Design review of a nanobody against human SPTBN5

A phenylalanine on a beta strand marks this site on human spectrin beta chain, non-erythrocytic 5 (SPTBN5), along with several aliphatic residues and a run of serines.

The target sequence: TPTMEGSLEFKQHLLPGGRQPSSSSWDSCRGNLQGSSLSLFLDERMAAEKVASIALLDLTGARCERLRGRHGRKHTFSLRLTSGAEILFAAPSEEQAESWWRALGSTAA

The starting nanobody, 123 residues long: DVQLVESGGGLVQPGGSLRLSCAASGFWFQSYAVGWFRQAPGKEREFIGGISWRGRYSVYAVSVKGRFTISRDNSKNTLYLQMNSLRPEDTAVYYCAAKTSFQYELPSDYDYWGQGTLVTVSS

The predicted pose of the binder on its target:
């Protein structure tokens, strides 16, 4: 049973090593937080098939910060991994963004 | 069986253009991030660039940025590489590759590979 699950938008802000991508824009996914792993699936079918996920397997040492409507979205937070990668997330509501932030921060601690 | 098949390679003059295609089958193509690599004789395989599942984010190697464009058509299970302003140093076997992980940059990160198509840039 996942600790948290739901619809998110995400945007690759920094690649591993802290490098910027050549272009980046928001995309949608279904997030699934289970244990110390955050998986992003492109839709419900792919989540059921466990295909094309982004598994952020080691959230230990990661930093999760609330953002205040930056990058063209309102209810946002960021996840900075020890690899230097940074992914921005947007939730459908402020309440859900807060819930994600708390869940990810608890896992990352 | 998973297959990636490159096509469109050939001989082209410096300054010219080519469009490579990579046809995918045997897996749910739209669920994979995909990339292009190349390998010149006697050199290590070089990452050229990659594009995410729906094309919302991309990255290019400095050596090709501004000259090459990666695109995908998920309805046709096809990845493309548009190469413009070609130079002799672009001569190589070009490979497409697909992965489920988030990281684009290393050959070891890719699950599936094509057989390659030769591009020769020569007068």
């Amino acid at each position: 049973t996942p600790t948290m699950e739901g619809s998110l938008e995400f945007k690759q802000h920094l690649l591993p090593g802290g490098r910027q991508p050549s272009s980046s824009s928001w995309d949608s996914c279904r997030g699934n937080l289970q244990g110390s792993s955050l998986s992003l699936f492109l839709d419900e079918r792919m989540a059921a098939e466990k295909v094309a996920s982004i598994a952020l397997l080691d959230l230990t040492g990661a930093r999760c910060e609330r953002l205040r409507g930056r990058h063209g979205r309102k209810h946002t937070f960021s996840l900075r991994l020890t690899s230097g990668a940074e992914i921005l997330f947007a939730a459908p509501s402020e309440e859900q963004a807060e819930s994600w932030w708390r869940a990810l921060g608890s896992t990352a601690a | 069986d998973v297959q990636l098949v490159e096509s469109g390679g050939g001989l082209v003059q410096p300054g010219g253009s080519l469009r490579l295609s990579c046809a995918a089958s045997g897996f749910w193509f739209q669920s994979y991030a995909v990339g292009w690599f190349r390998q010149a004789p006697g050199k290590e395989r070089e990452f050229i660039g990659g594009i995410s599942w729906r094309g919302r984010y991309s990255v290019y190697a400095v050596s090709v940025k501004g000259r090459f464009t990666i695109s995908r058509d998920n309805s046709k299970n096809t990845l493309y590489l548009q190469m413009n302003s070609l130079r002799p140093e672009d001569t190589a076997v070009y490979y497409c590759a697909a992965k489920t992980s988030f990281q684009y940059e290393l050959p070891s990160d890719y699950d599936y590979w094509g057989q390659g198509t030769l591009v020769t840039v020569s007068s």

All structures and effects described here came from computation, and none was measured in an experiment. Each step changed the parent, meaning the best design up to that point.

In step 1, Val59Thr + Thr100Phe + Ser101Asp was predicted to be detrimental to binding, relative to the starting design. Neither molecule could be placed on the target with confidence, so no contacts explained the effect of these CDR2 and CDR3 changes. The start remained the parent.

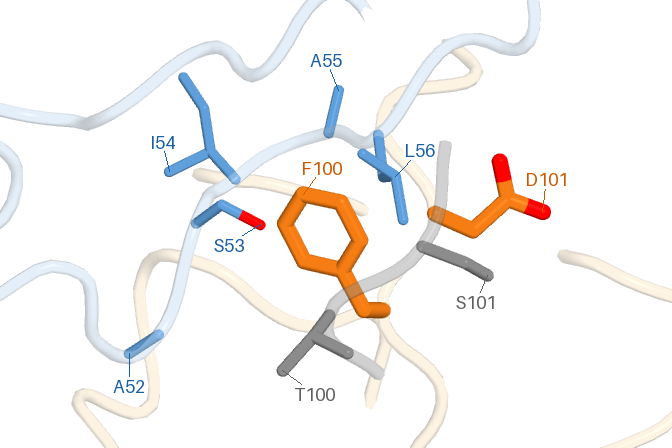
Thr100Phe and Ser101Asp near target residues Ala52 to Leu56, with old side chains in gray, new ones in orange and the target's residues in blue. Only one of the repeated predictions is pictured each time, with dashes for its possible hydrogen bonds; the text follows the consensus of the predictions, so the two can differ.

In step 2, the binder carrying Gln30Lys + Arg56Lys + Ser101Asn showed a computed gain in affinity over the parent. A credible complex now appeared. In CDR1, Lys30 lay against target Leu42 and Met46. In CDR2, Lys56 hydrogen-bonded through its backbone to target Ser25 and rested on Asp27. In CDR3, Asn101 grazed the target strand from Ile54 to Leu56. No single change could be credited, and all three were carried forward.

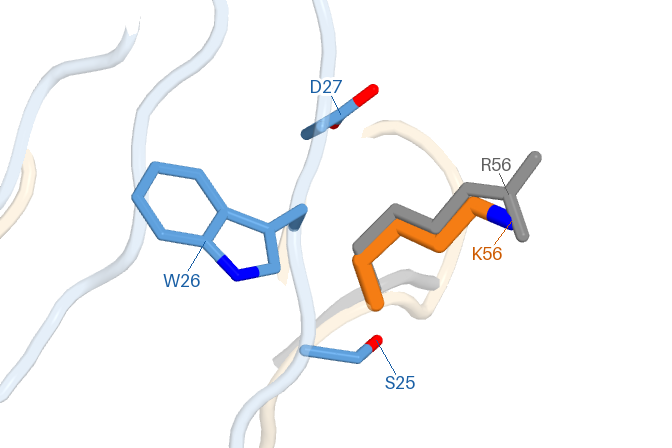
Arg56Lys beside target Ser25, Trp26 and Asp27.

In step 3, the Lys30Arg + Lys56Arg + Asn101Ser variant seemed, as modelled, to bind far less strongly than the parent. It restored the starting residues at binder positions 56 and 101, and its placement became uncertain again. Arginine keeps lysine's charge, so positive charge at 30 and 56 was apparently not enough. The variant was dropped.

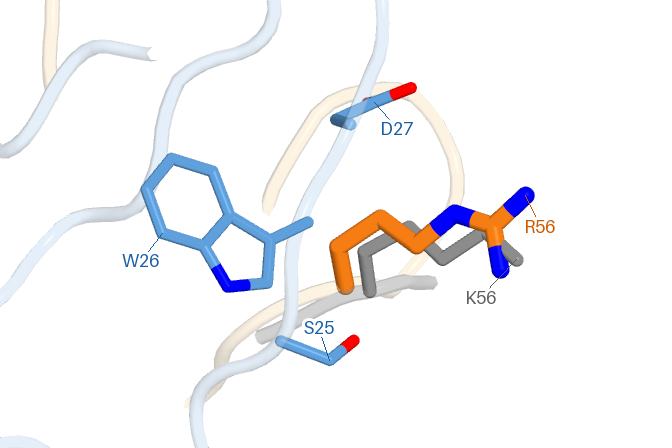
Lys56Arg beside target Ser25, Trp26 and Asp27.

In step 4, the Gln103Thr variant was predicted to perform on par with the parent. Both side chains at this CDR3 position touched target Pro16. Elsewhere, binder Trp53 and Tyr57 gained hydrogen bonds to the target's Ile54 backbone and Gln12, respectively, while Tyr57 left target Pro21. The rearrangement brought no clear advantage, and glutamine stayed.

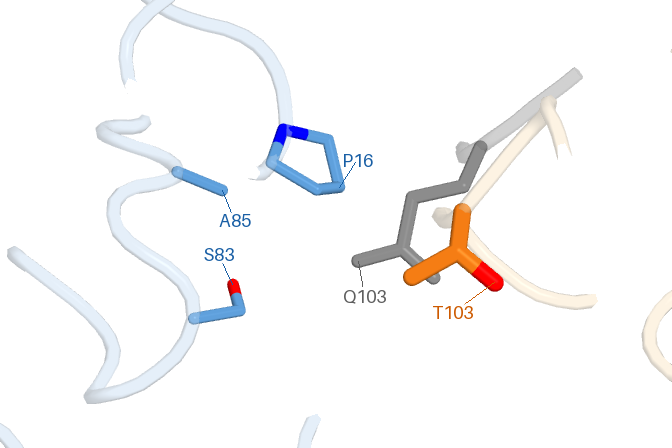
Gln103Thr with target Pro16, Ser83 and Ala85.

In step 5, introducing Lys56Arg + Tyr57Asp + Asn101Ser sharply lowered the expected affinity. In the parent, Tyr57 of CDR2 lay across target Gln12, Leu15, Pro21 and Ser24, whereas the variant had no reliable placement. A short, charged aspartate would probably cover that surface poorly, but the accompanying reversions could also account for the loss. The parent was retained.

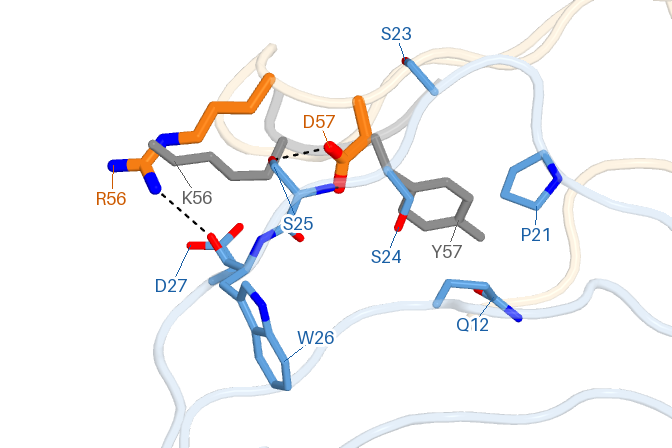
Tyr57Asp and Lys56Arg with target Gln12, Pro21 and Ser23 to Asp27.

In step 6, Lys56Arg + Asn101Ser + Phe102Tyr was predicted to harm binding relative to the parent. The binder's Phe102, in CDR3, had sat among target Phe10, Gln12, Leu40, Ala55 and Ile87, a mostly nonpolar pocket that might resist an added hydroxyl. However, the variant gave no trustworthy complex and shared its reversions with steps 3 and 5, so tyrosine's own effect stayed unknown. None of these changes was kept.

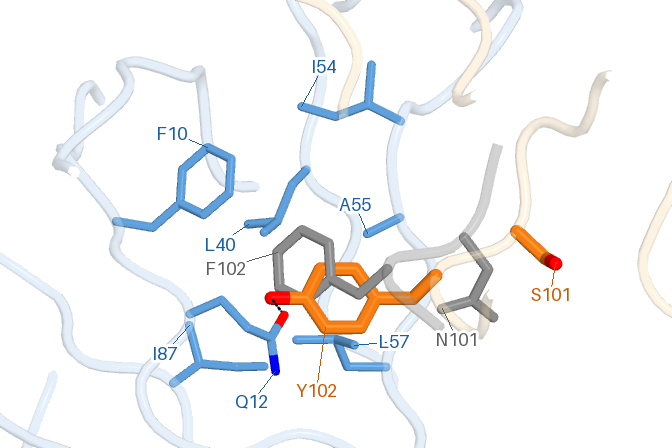
Phe102Tyr and Asn101Ser among target Phe10, Gln12, Leu40, Ile54, Ala55, Leu57 and Ile87.

In step 7, the binder carrying Gln103Gly showed a large gain in modelled affinity over the parent. Glycine gave up the contact with target Pro16 and made no lasting replacement, and binder Ser58 lost a hydrogen bond to target Ser23. The contacts therefore did not explain the gain. Glycine may have let CDR3 adopt a backbone shape that was costly for both glutamine and threonine. This variant became the parent.

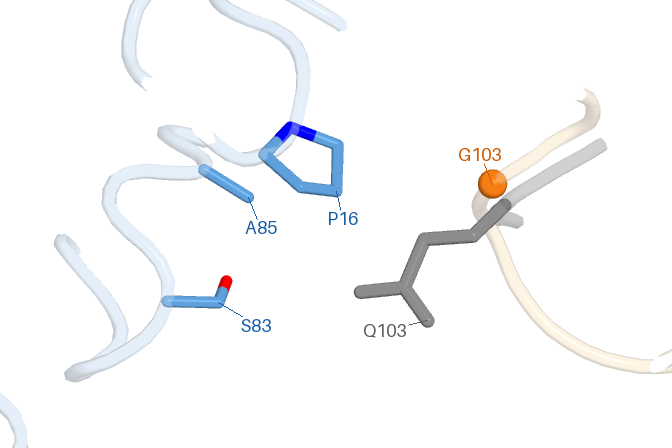
Gln103Gly with target Pro16, Ser83 and Ala85.

In step 8, the Tyr104Trp variant appeared in the prediction to bind about as strongly as the parent. This CDR3 tyrosine had no persistent contact with the target, whereas tryptophan hydrogen-bonded to target Gln12 and leaned on Leu15. Among other shifts, binder Asn101 lost its backbone hydrogen bond with target Ile54 and its contact with Ala55. Gains and losses may have cancelled, and the change was not adopted.

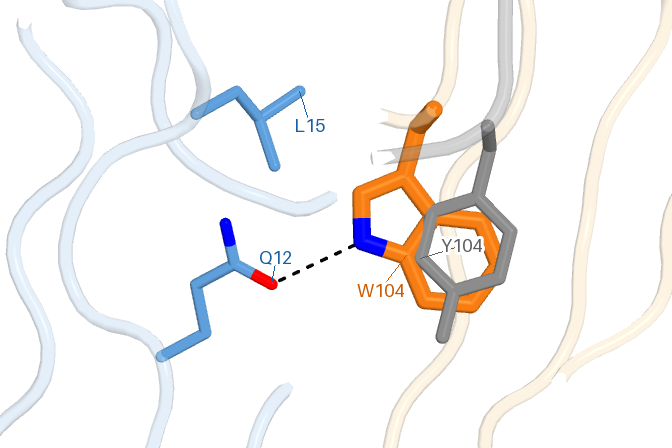
Tyr104Trp near target Gln12 and Leu15.

In step 9, the Lys30Tyr variant was computed to perform worse than the parent. Lysine had touched target Leu42, and tyrosine kept that contact while reaching Met46 and hydrogen-bonding to Asp43. Its binder neighbour Ser31, however, lost a hydrogen bond to the backbone of target Ala52. The ring may have won its extra contacts by displacing CDR1. Lysine was retained.

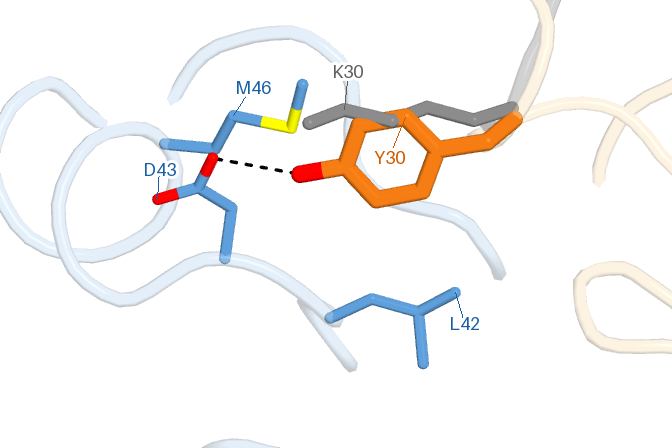
Lys30Tyr with target Leu42, Asp43 and Met46.

In step 10, introducing Trp53Val greatly lowered the predicted affinity. The CDR2 tryptophan had spanned target Phe10 and Ile54, but valine reached only Ile54. Both side chains are hydrophobic, which suggested that the indole's size and its aromatic contact with Phe10 mattered. Contacts gained elsewhere did not compensate, and the parent stood.

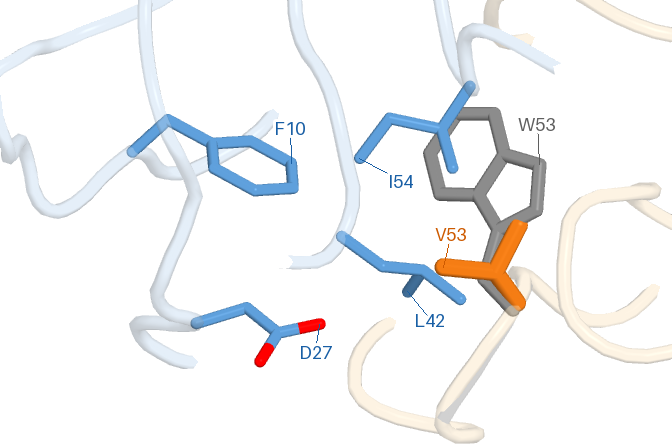
Trp53Val with target Phe10, Asp27, Leu42 and Ile54.

In step 11, Tyr104Phe was predicted to benefit binding relative to the parent. Neither ring held a stable contact with the target, but binder Tyr57 gained a hydrogen bond to target Gln12, and binder Ser58 regained its bond to Ser23. Removing the hydroxyl presumably acted indirectly, perhaps on how the loops settled, in a way the bulkier tryptophan had not. The change was carried forward.

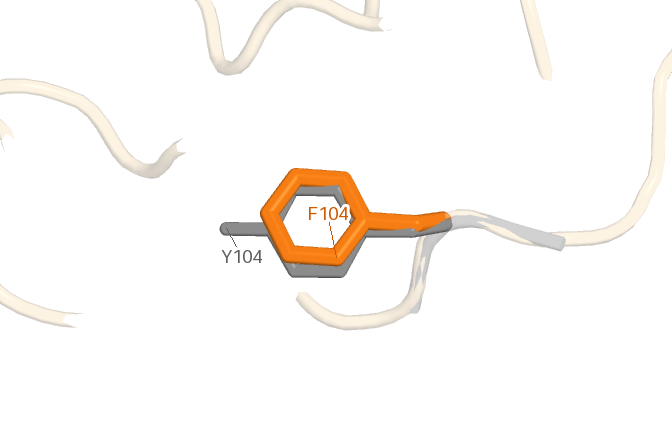
Tyr104Phe, with no target residue near enough to be drawn.

In step 12, the binder carrying Trp53Ile + Val59Leu + Glu105Ala showed a large loss of computed affinity compared with the parent. It could not be positioned reliably. In the parent, Trp53 had covered target Phe10 and Ile54, Val59 had touched target Leu15 and Pro21, and Glu105 in CDR3 had formed a salt bridge with target Arg19. Step 10 made the missing tryptophan a plausible cause, but the three effects were not separated. All were discarded.

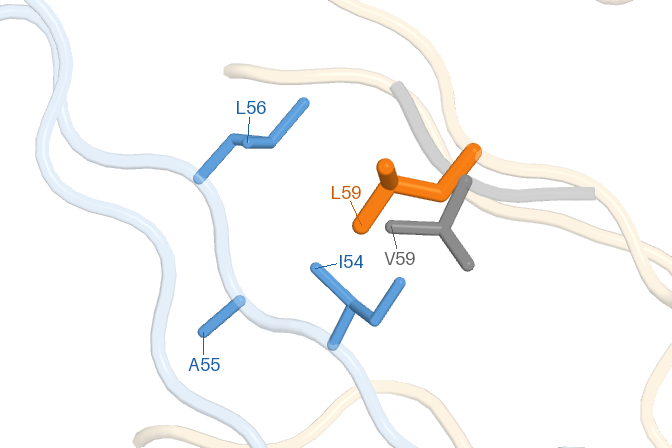
Val59Leu with target Ile54, Ala55 and Leu56, the old binder superimposed on the new pose.

In step 13, the Ser58Glu variant seemed, by prediction, to bind about as tightly as the parent. Glutamate kept this CDR2 position's backbone hydrogen bonds with target Ser22 and Ser23 but lost serine's side-chain bond to Ser23. The position thus appeared to work mainly through its backbone. Serine stayed.

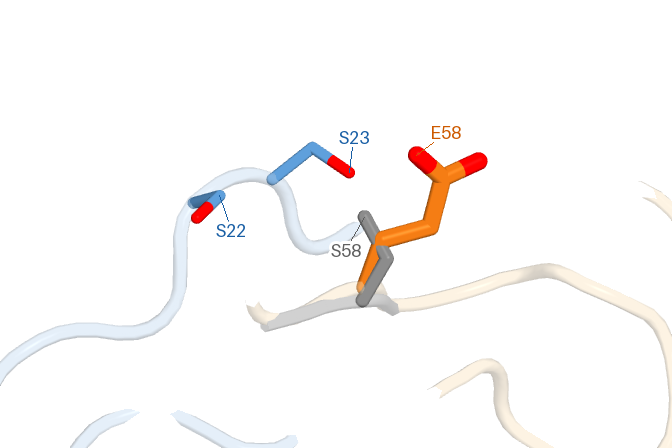
Ser58Glu beside target Ser22 and Ser23.

In step 14, the Lys56Tyr variant was predicted to fare worse than the parent. Tyrosine preserved the backbone hydrogen bonds to target Ser25 and the contact with Asp27, so the contacts offered no clear explanation. A flexible, positive lysine may suit the acidic Asp27 better than a neutral ring. Arginine, also positive, was never compared with lysine in isolation. The parent was kept.

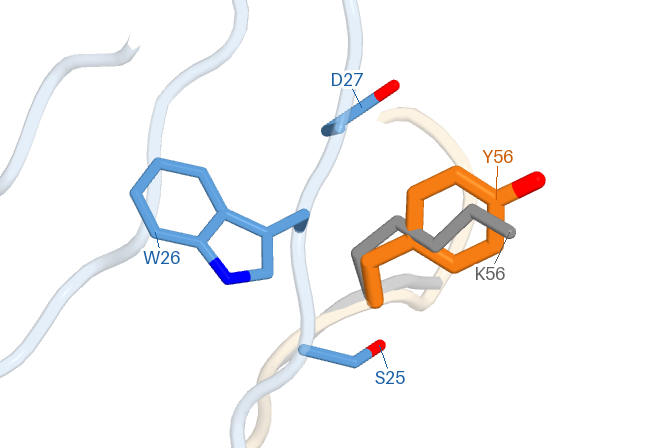
Lys56Tyr beside target Ser25, Trp26 and Asp27.

The best design overall came from step 11 and carried Gln30Lys + Arg56Lys + Ser101Asn + Gln103Gly + Tyr104Phe. It was predicted to bind far better than the start, with moderate confidence in its modelled interface.

Its sequence: DVQLVESGGGLVQPGGSLRLSCAASGFWFKSYAVGWFRQAPGKEREFIGGISWRGKYSVYAVSVKGRFTISRDNSKNTLYLQMNSLRPEDTAVYYCAAKTNFGFELPSDYDYWGQGTLVTVSS

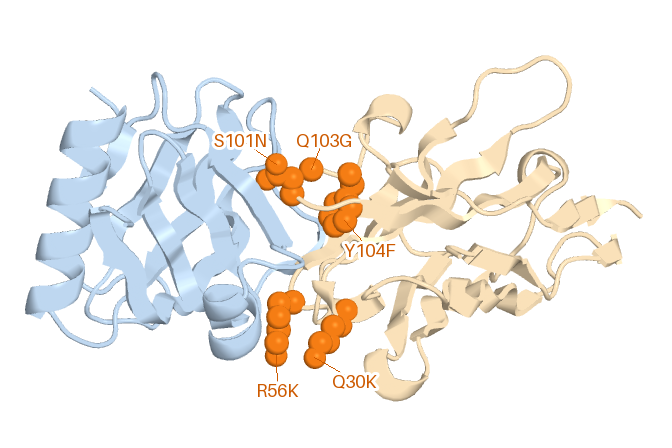
The whole final complex, with the target in pale blue, the binder in pale orange and side chains that differ from the start as orange spheres.

The predictions favored large aromatic side chains over the target's nonpolar strands. Binder Trp53 covered target Phe10 and Ile54, while binder Phe102 sat among Phe10, Gln12, Leu40, Ala55, Leu57 and Ile87, though only the tryptophan was tested alone. Along the target's serine run, binder positions 56, 58 and 60 supplied backbone hydrogen bonds, with Tyr57 and Val59 packing alongside. Binder Arg54 and Glu105 formed salt bridges to target Asp27 and Arg19, respectively, and binder Ser31 and Asn101 bonded to the target backbone between Ala52 and Leu56. Their individual contributions were not established.

The predictions also favored lysine at binder positions 30 and 56, glycine at 103 and phenylalanine at 104, although the last two made no lasting target contact. They argued against a small aliphatic residue at 53, tyrosine at 30 or 56, and the pairing of Arg56 with Ser101. Bulkier side chains that added contacts brought no predicted benefit where an existing hydrogen bond to the target backbone was lost.